Student: What is the target, and where does the binder sit on it?

Tutor: It is a DUF2513 domain-containing protein from Vibrio. The binder, a nanobody, covers a helix, a strand and the loop between them.

Student: Here is the target sequence: MKRDMALIRRLLLSIEKHPDRISGFNFENYKPEDINYHVALLIDAGLLEGDYVRSHSSSSMAPARFVITSMTWAGHEFLDNLRQEDVWNVIKTKFKDDSVATVIAVAKDLAANFAKKKLKGLMDENEP

And the starting nanobody: EVQLVESGGGLVQAGGSLRLSCVASGIDTLKEDNAWYRQPPGNERDWVATIEEDATMFADSVKGRFTVSRDNAKNTLYLQMNSLEPEDTATYYCWDDESKIWGQGTLVTVSS

Co-folded model of the target and the binder:
Amino acid sequence: MKRDMALIRRLLLSIEKHPDRISGFNFENYKPEDINYHVALLIDAGLLEGDYVRSHSSSSMAPARFVITSMTWAGHEFLDNLRQEDVWNVIKTKFKDDSVATVIAVAKDLAANFAKKKLKGLMDENEP
Amino acid sequence: EVQLVESGGGLVQAGGSLRLSCVASGIDTLKEDNAWYRQPPGNERDWVATIEEDATMFADSVKGRFTVSRDNAKNTLYLQMNSLEPEDTATYYCWDDESKIWGQGTLVTVSS
Repeated sequence: MKRDMALIRRLLLSIEKHPDRISGFNFENYKPEDINYHVALLIDAGLLEGDYVRSHSSSSMAPARFVITSMTWAGHEFLDNLRQEDVWNVIKTKFKDDSVATVIAVAKDLAANFAKKKLKGLMDENEP
Repeated sequence: EVQLVESGGGLVQAGGSLRLSCVASGIDTLKEDNAWYRQPPGNERDWVATIEEDATMFADSVKGRFTVSRDNAKNTLYLQMNSLEPEDTATYYCWDDESKIWGQGTLVTVSS
């Protein structure tokens, strides 16, 4: 199954709003197996706390069931960078095929760079 | 002036089904997050399901048995409850995240 950064971002946005245990997700434009695959990916990457179970009767890469208990600190940091419009626009166009680890690092660097530009703009407005 | 009114509760035997409705009046609530919670007798209010614009989410206790939907034209949130168990007995409340309000609740009793 191919990694989908748009789905990853969408999942993290929903999970952040719901701190309760989540065992079911449905998205209108995604198959359940794609969703379950990405949930497992996010747990394995350390961005979510949770667990999942693979089916013993199937060679499917997607887990049969999952439970999400919380978003990790690393998950929050990644989402905070990824939700920023400037950062997301770069990721979705220029880094969509990169590994999750690479996207995490790039999102952090982009967020820091855009924050520096914003701070400089604010300091210039306050100086004669 | 935003009000949420639940209906559809009642007594049902285990294995049965019910559909709850929550009608919103006032501010349009169907473009934001809406949720169902339930409060079993003598217990705290527990999250059941949430609907977003393009997504639904469910607690472990109801996954596979309940579905949530809404009808924007009627400003109504629905909870379809199938394969009901005695543990599903509770007062069910709808929640609107935009206005931060609860409905008054509808009692569901599931007998064995």

How do they meet?

Tutor: Mostly through the binder's CDR2, which pairs backbone to backbone with the target strand around Ser23 to Asn26 and reaches the helix at Arg10, Ser14 and Lys17. Numbering is sequential along each chain, not an antibody scheme. All structures and outcomes here are computed predictions, with no binding measured.

Student: The starting design is our first baseline. What do E52T and M57F do to it?

Tutor: Predicted binding is far weaker. In the baseline, binder Glu52 forms salt bridges with target Arg10 and Lys17, while binder Met57 lies against target Ser14, His18, Ile22 and Phe25. The mutant cannot be placed reliably, and neither edit can be singled out.

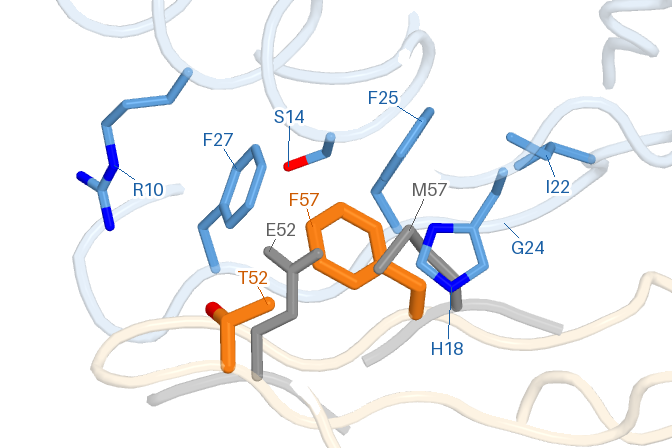
E52T and M57F near target Arg10, His18 and Phe25, with old side chains gray, new ones orange and target residues blue. These views use one predicted model apiece and draw its polar contacts as dashes; the discussion ignores those that don't recur across predictions.

Student: What about M57I with A59G?

Tutor: This mutant ranks better and becomes the baseline. Binder Ile57 keeps methionine's hydrophobic contacts with target Ile22 and Phe25. Binder Ala59 only grazes target Arg21, whereas Gly59 makes a backbone hydrogen bond to target Ser23. Binder Asp60 trades its bond to that serine for backbone pairing with target Arg21. Glycine may let the chains settle together, though either edit could explain the gain.

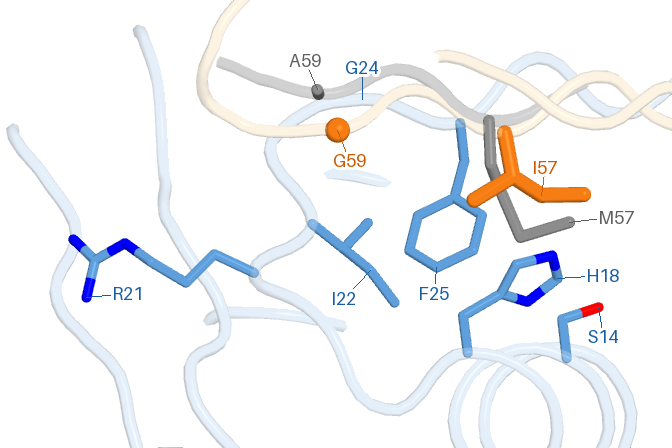
M57I and A59G beside target Arg21, Ile22 and Phe25.

Student: And E52D alone?

Tutor: It ranks lower. Binder Glu52 has salt bridges to target Arg10 and Lys17 and a hydrogen bond to Ser14, but the aspartate scarcely reaches Lys17. The charge is the same, so the missing methylene probably matters.

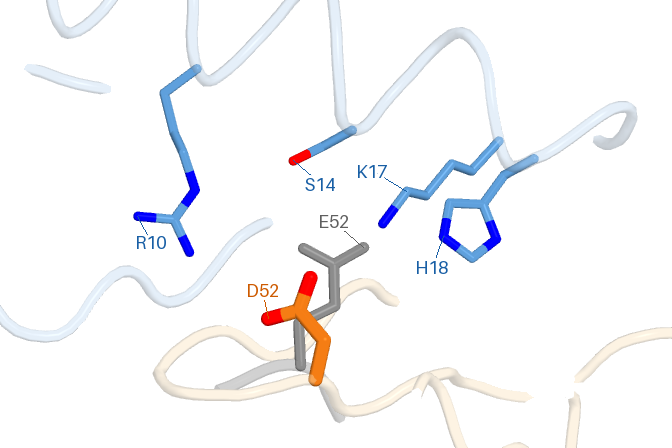
E52D with target Arg10, Ser14 and Lys17.

Student: How do A55Y and T56E fare?

Tutor: They give a better predicted binder, and both carry forward. Binder Ala55 touches only target Phe27, while the larger tyrosine also covers Ser14 and His18 and hydrogen-bonds to that histidine. Binder Glu56 keeps threonine's bonds to target Asn26 and adds packing there. The extra coverage may outweigh the loss of binder Glu52's salt bridge to target Arg10, but the edits' separate shares are unknown.

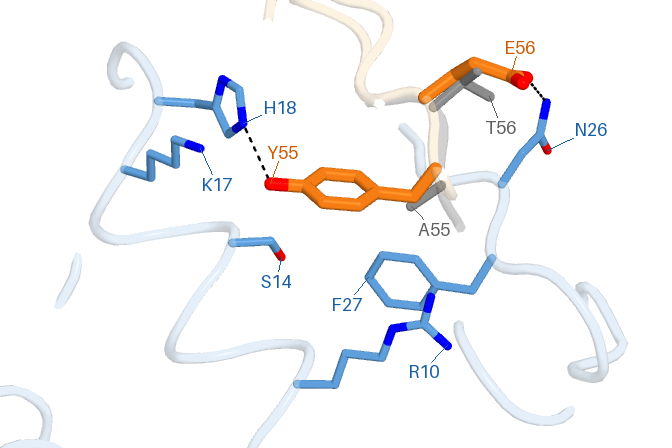
A55Y and T56E among target Ser14, His18, Asn26 and Phe27.

Student: What happens with G59L?

Tutor: It scores far below the baseline. Binder Gly59 bonds through its backbone to target Ser23, and with leucine no dependable complex emerges. A bulky side chain probably obstructs that close approach.

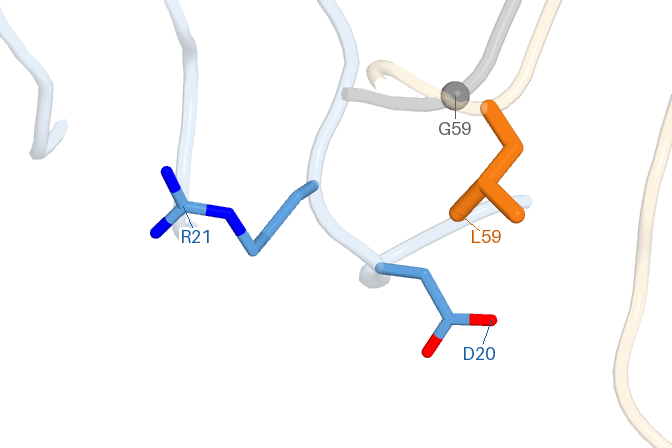
G59L next to target Asp20 and Arg21.

Student: And Y55Q together with I57N?

Tutor: That pair ranks much worse, and its placement is uncertain. Binder Tyr55 and Ile57 together cover target His18, Ile22, Phe25 and Phe27. Polar amides likely suit this largely hydrophobic surface poorly.

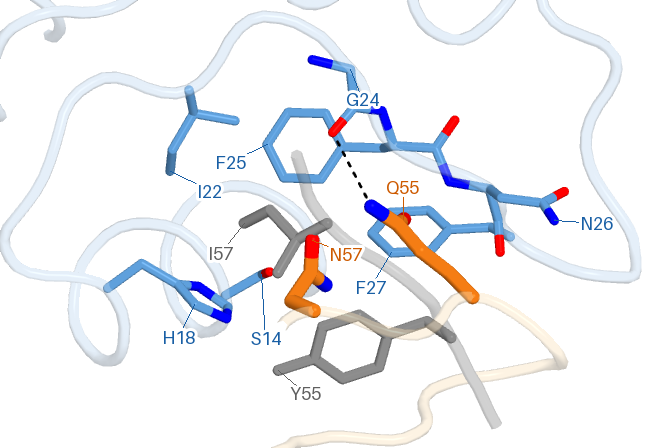
Y55Q and I57N facing target His18, Ile22, Phe25 and Phe27.

Student: What of F58K and G59A?

Tutor: Predicted binding is much weaker, with no trustworthy arrangement of the chains. In the baseline, binder Phe58 pairs its backbone with target Ser23 and Gly24 and rests on that glycine, while binder Gly59 bonds to the serine. Losing the ring or adding a methyl could disturb this pairing.

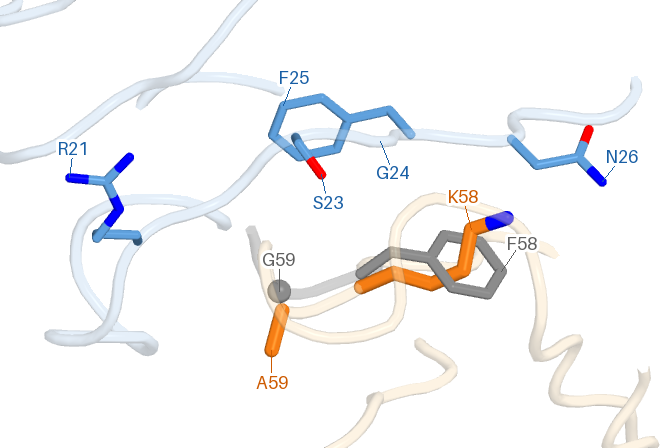
F58K and G59A along target Arg21, Ser23 and Gly24.

Student: How about E56D with F58L?

Tutor: It is a far poorer predicted binder. Binder Glu56 and Phe58 hold the target strand at Asn26, Gly24 and Ser23. Smaller side chains might support that pairing less well, but the mutant's structure is too uncertain to tell.

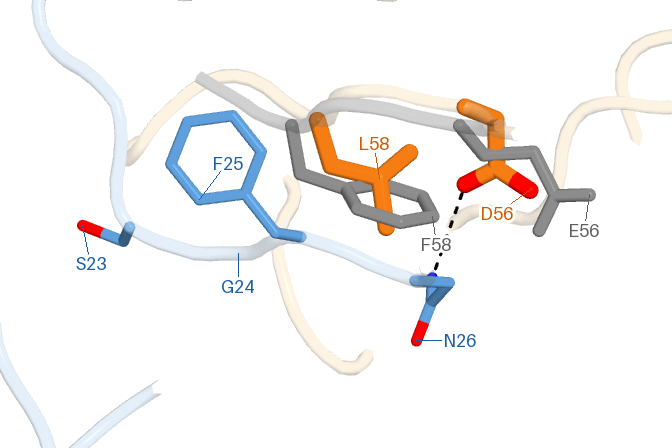
E56D and F58L opposite target Ser23, Gly24 and Asn26.

Student: And D54E with F58M?

Tutor: This ranks far lower and finds no clear position on the target. Binder Asp54 holds target Arg10 through a salt bridge and a backbone hydrogen bond. A longer acid may fit poorly there, although the binder also loses its ring against target Gly24.

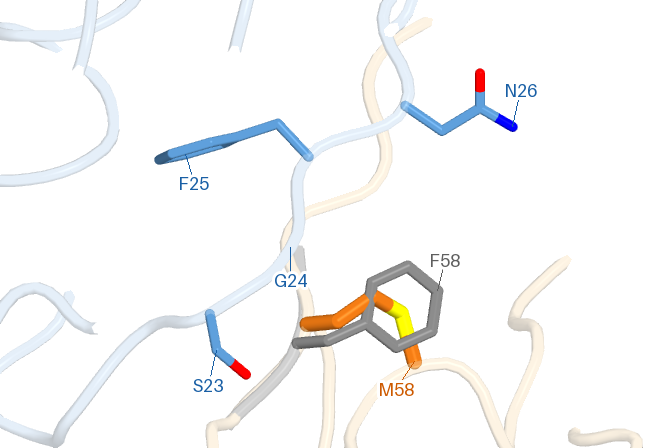
F58M near target Ser23, Gly24 and Phe25.

Student: Suppose D54E comes with G59Q instead?

Tutor: The mutant scores well below the baseline, with no reliable contacts to read. The edits alter the binder's links to target Arg10 and Ser23. Glutamine could crowd the glycine's place, as leucine may, so D54E's own effect stays unclear.

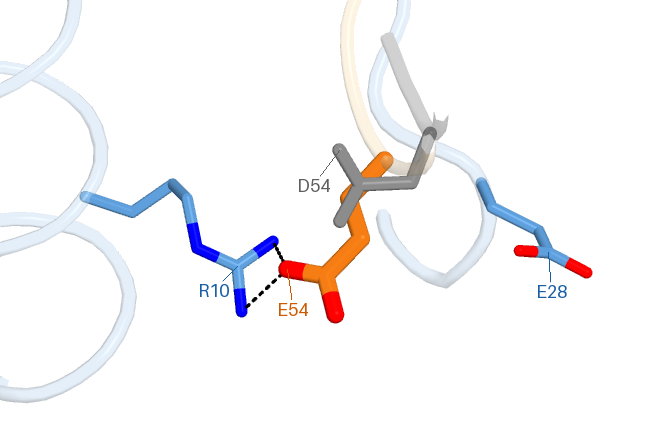
D54E with target Arg10 and Glu28.

Student: What does D33T do, over in CDR1?

Tutor: It ranks higher and joins the baseline. Binder Asp33 has a salt bridge to target Lys17, which threonine hardly contacts, so the contacts do not explain the gain. That bridge seems dispensable, perhaps because binder Glu52 already pairs with the lysine.

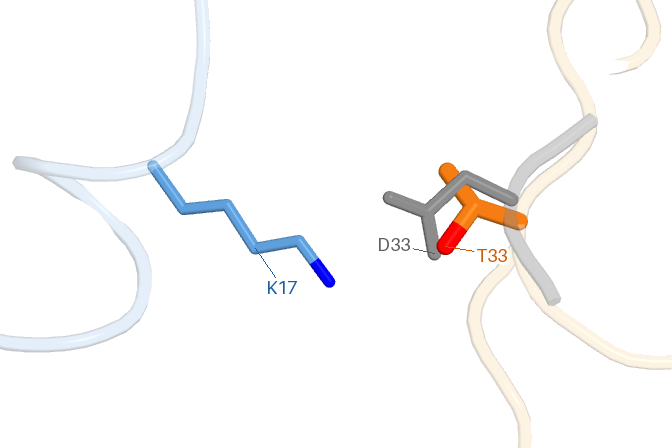
D33T beside target Lys17.

Student: What about D54E and I57T?

Tutor: Predicted binding is far weaker, and the docking is unresolved. Threonine is smaller and more polar than binder Ile57, so it may cover target Ile22 and Phe25 less well. Lengthening binder Asp54 at target Arg10 could also contribute.

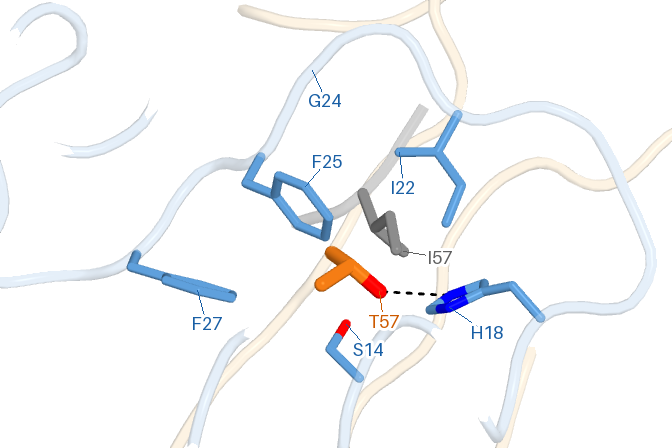
I57T among target His18, Ile22 and Phe25.

Student: And Y55F with F58L?

Tutor: They make a much poorer predicted binder, without a credible bound position. Binder Tyr55, lying on target Ser14, His18 and Phe27, loses only its hydroxyl, while binder Phe58 loses its ring over target Gly24. Either loss might be responsible.

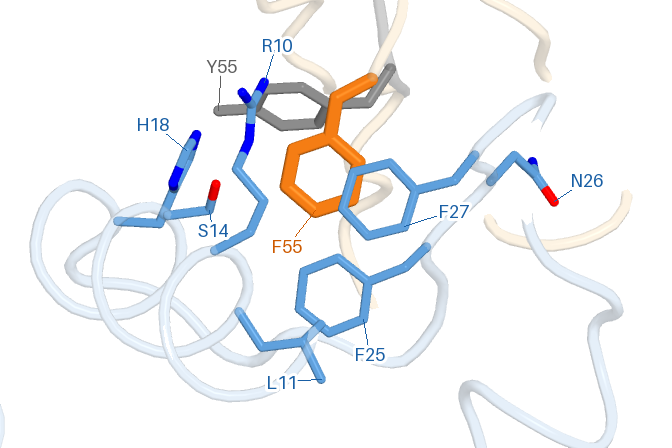
Y55F near target Ser14, His18 and Phe27.

Student: How does Y55H with E56D compare?

Tutor: It ranks far worse. Binder His55 touches target Phe27 and hydrogen-bonds to Ser14, but lacks tyrosine's contact with His18. Binder Asp56 retains glutamate's contacts with target Asn26, while binder Trp47 shifts from target His18 and Pro19 to Asp20. Thinner coverage of that histidine is a plausible cause.

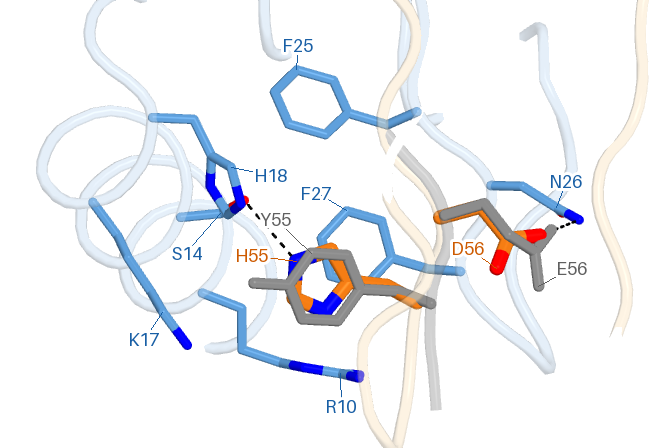
Y55H and E56D with target Ser14, His18, Asn26 and Phe27.

Student: And Y55R by itself?

Tutor: Predicted binding is much weaker, and no convincing complex forms. Arginine replaces the binder's ring on target Ser14, His18 and Phe27 with a flexible, positive side chain, which nearby target Arg10 and Lys17 may repel.

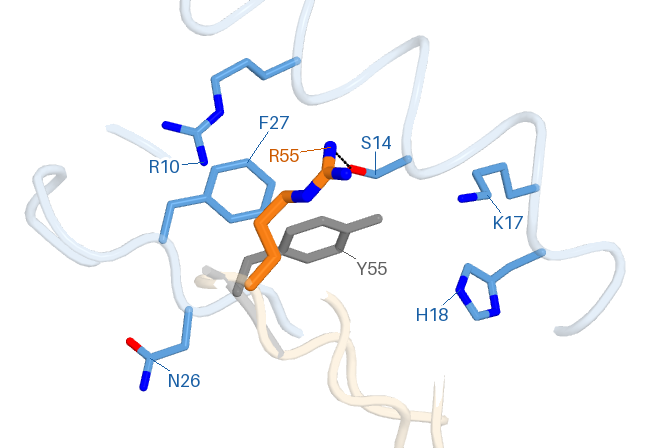
Y55R near target Arg10, Lys17, His18 and Phe27.

Student: What comes of Y55G and F58H?

Tutor: The mutant scores far below the baseline. Binder Gly55 gives up tyrosine's packing and merely brushes target Arg10, Asn26 and Phe27. Binder His58 preserves phenylalanine's contacts with target Ser23 and Gly24. That points toward the missing tyrosine, without isolating it.

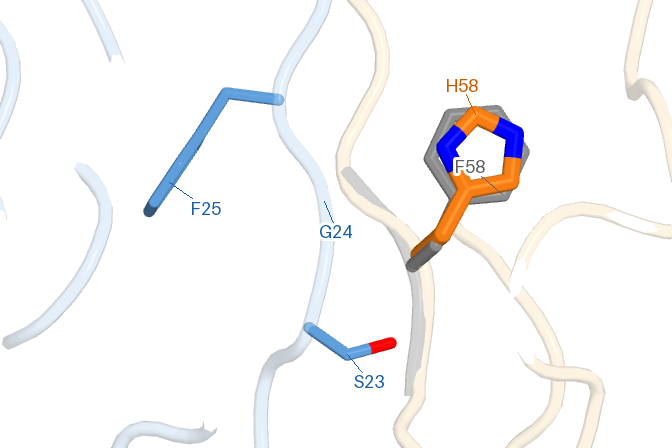
F58H alongside target Ser23, Gly24 and Phe25.

Student: And E56Y with F58L?

Tutor: It ranks much lower, although both positions keep their backbone pairing and packing. Binder Tyr56 lacks glutamate's additional hydrogen bond to target Asn26. Binder Trp47 also leaves target His18 and Pro19, and binder Asp54 loses its backbone bond to target Arg10, suggesting a wider shift.

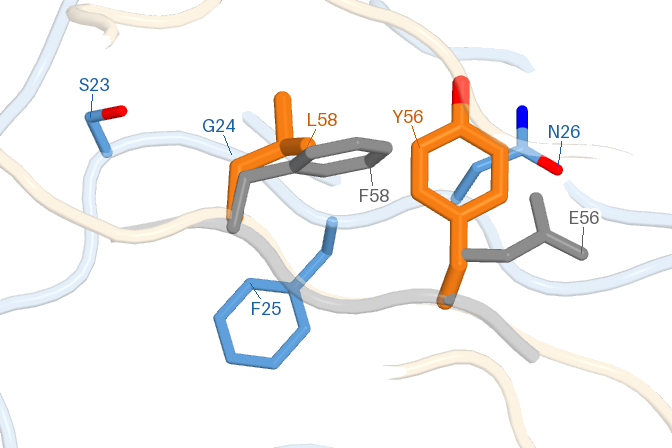
E56Y and F58L beside target Ser23, Gly24 and Asn26.

Student: Which design is best overall?

Tutor: The one carrying D33T, A55Y, T56E, M57I and A59G. It ranks far above the start, and its interface is predicted with confidence. Its sequence is: EVQLVESGGGLVQAGGSLRLSCVASGIDTLKETNAWYRQPPGNERDWVATIEEDYEIFGDSVKGRFTVSRDNAKNTLYLQMNSLEPEDTATYYCWDDESKIWGQGTLVTVSS

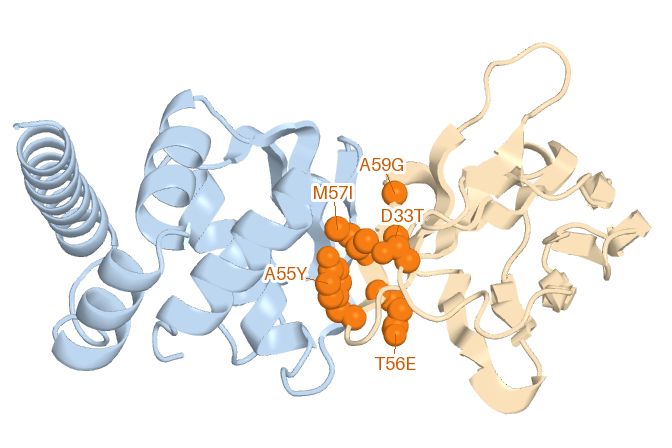
The final complex, with the target pale blue, the binder pale orange and side chains that differ from the start as orange spheres.

Student: So what does this target want from a binder?

Tutor: The predictions favor a CDR2 that runs along the target strand and presents acids to the helix. On the binder, that means Glu52 long enough to reach target Lys17, Asp54 at target Arg10, aromatic Tyr55 across target Ser14, His18 and Phe27, and hydrophobic Ile57 on target Ile22 and Phe25. Binder Glu56, Phe58, a tiny Gly59 and framework Asp60 supply the backbone bonds to the strand, while framework Trp47 covers target His18 and Pro19.

They disfavor a shorter acid at binder position 52, arginine at 55 and bulk at 59. They also lean against polar residues at 57, a longer acid at 54 and replacing Glu56 or Phe58, though those edits appear only in pairs.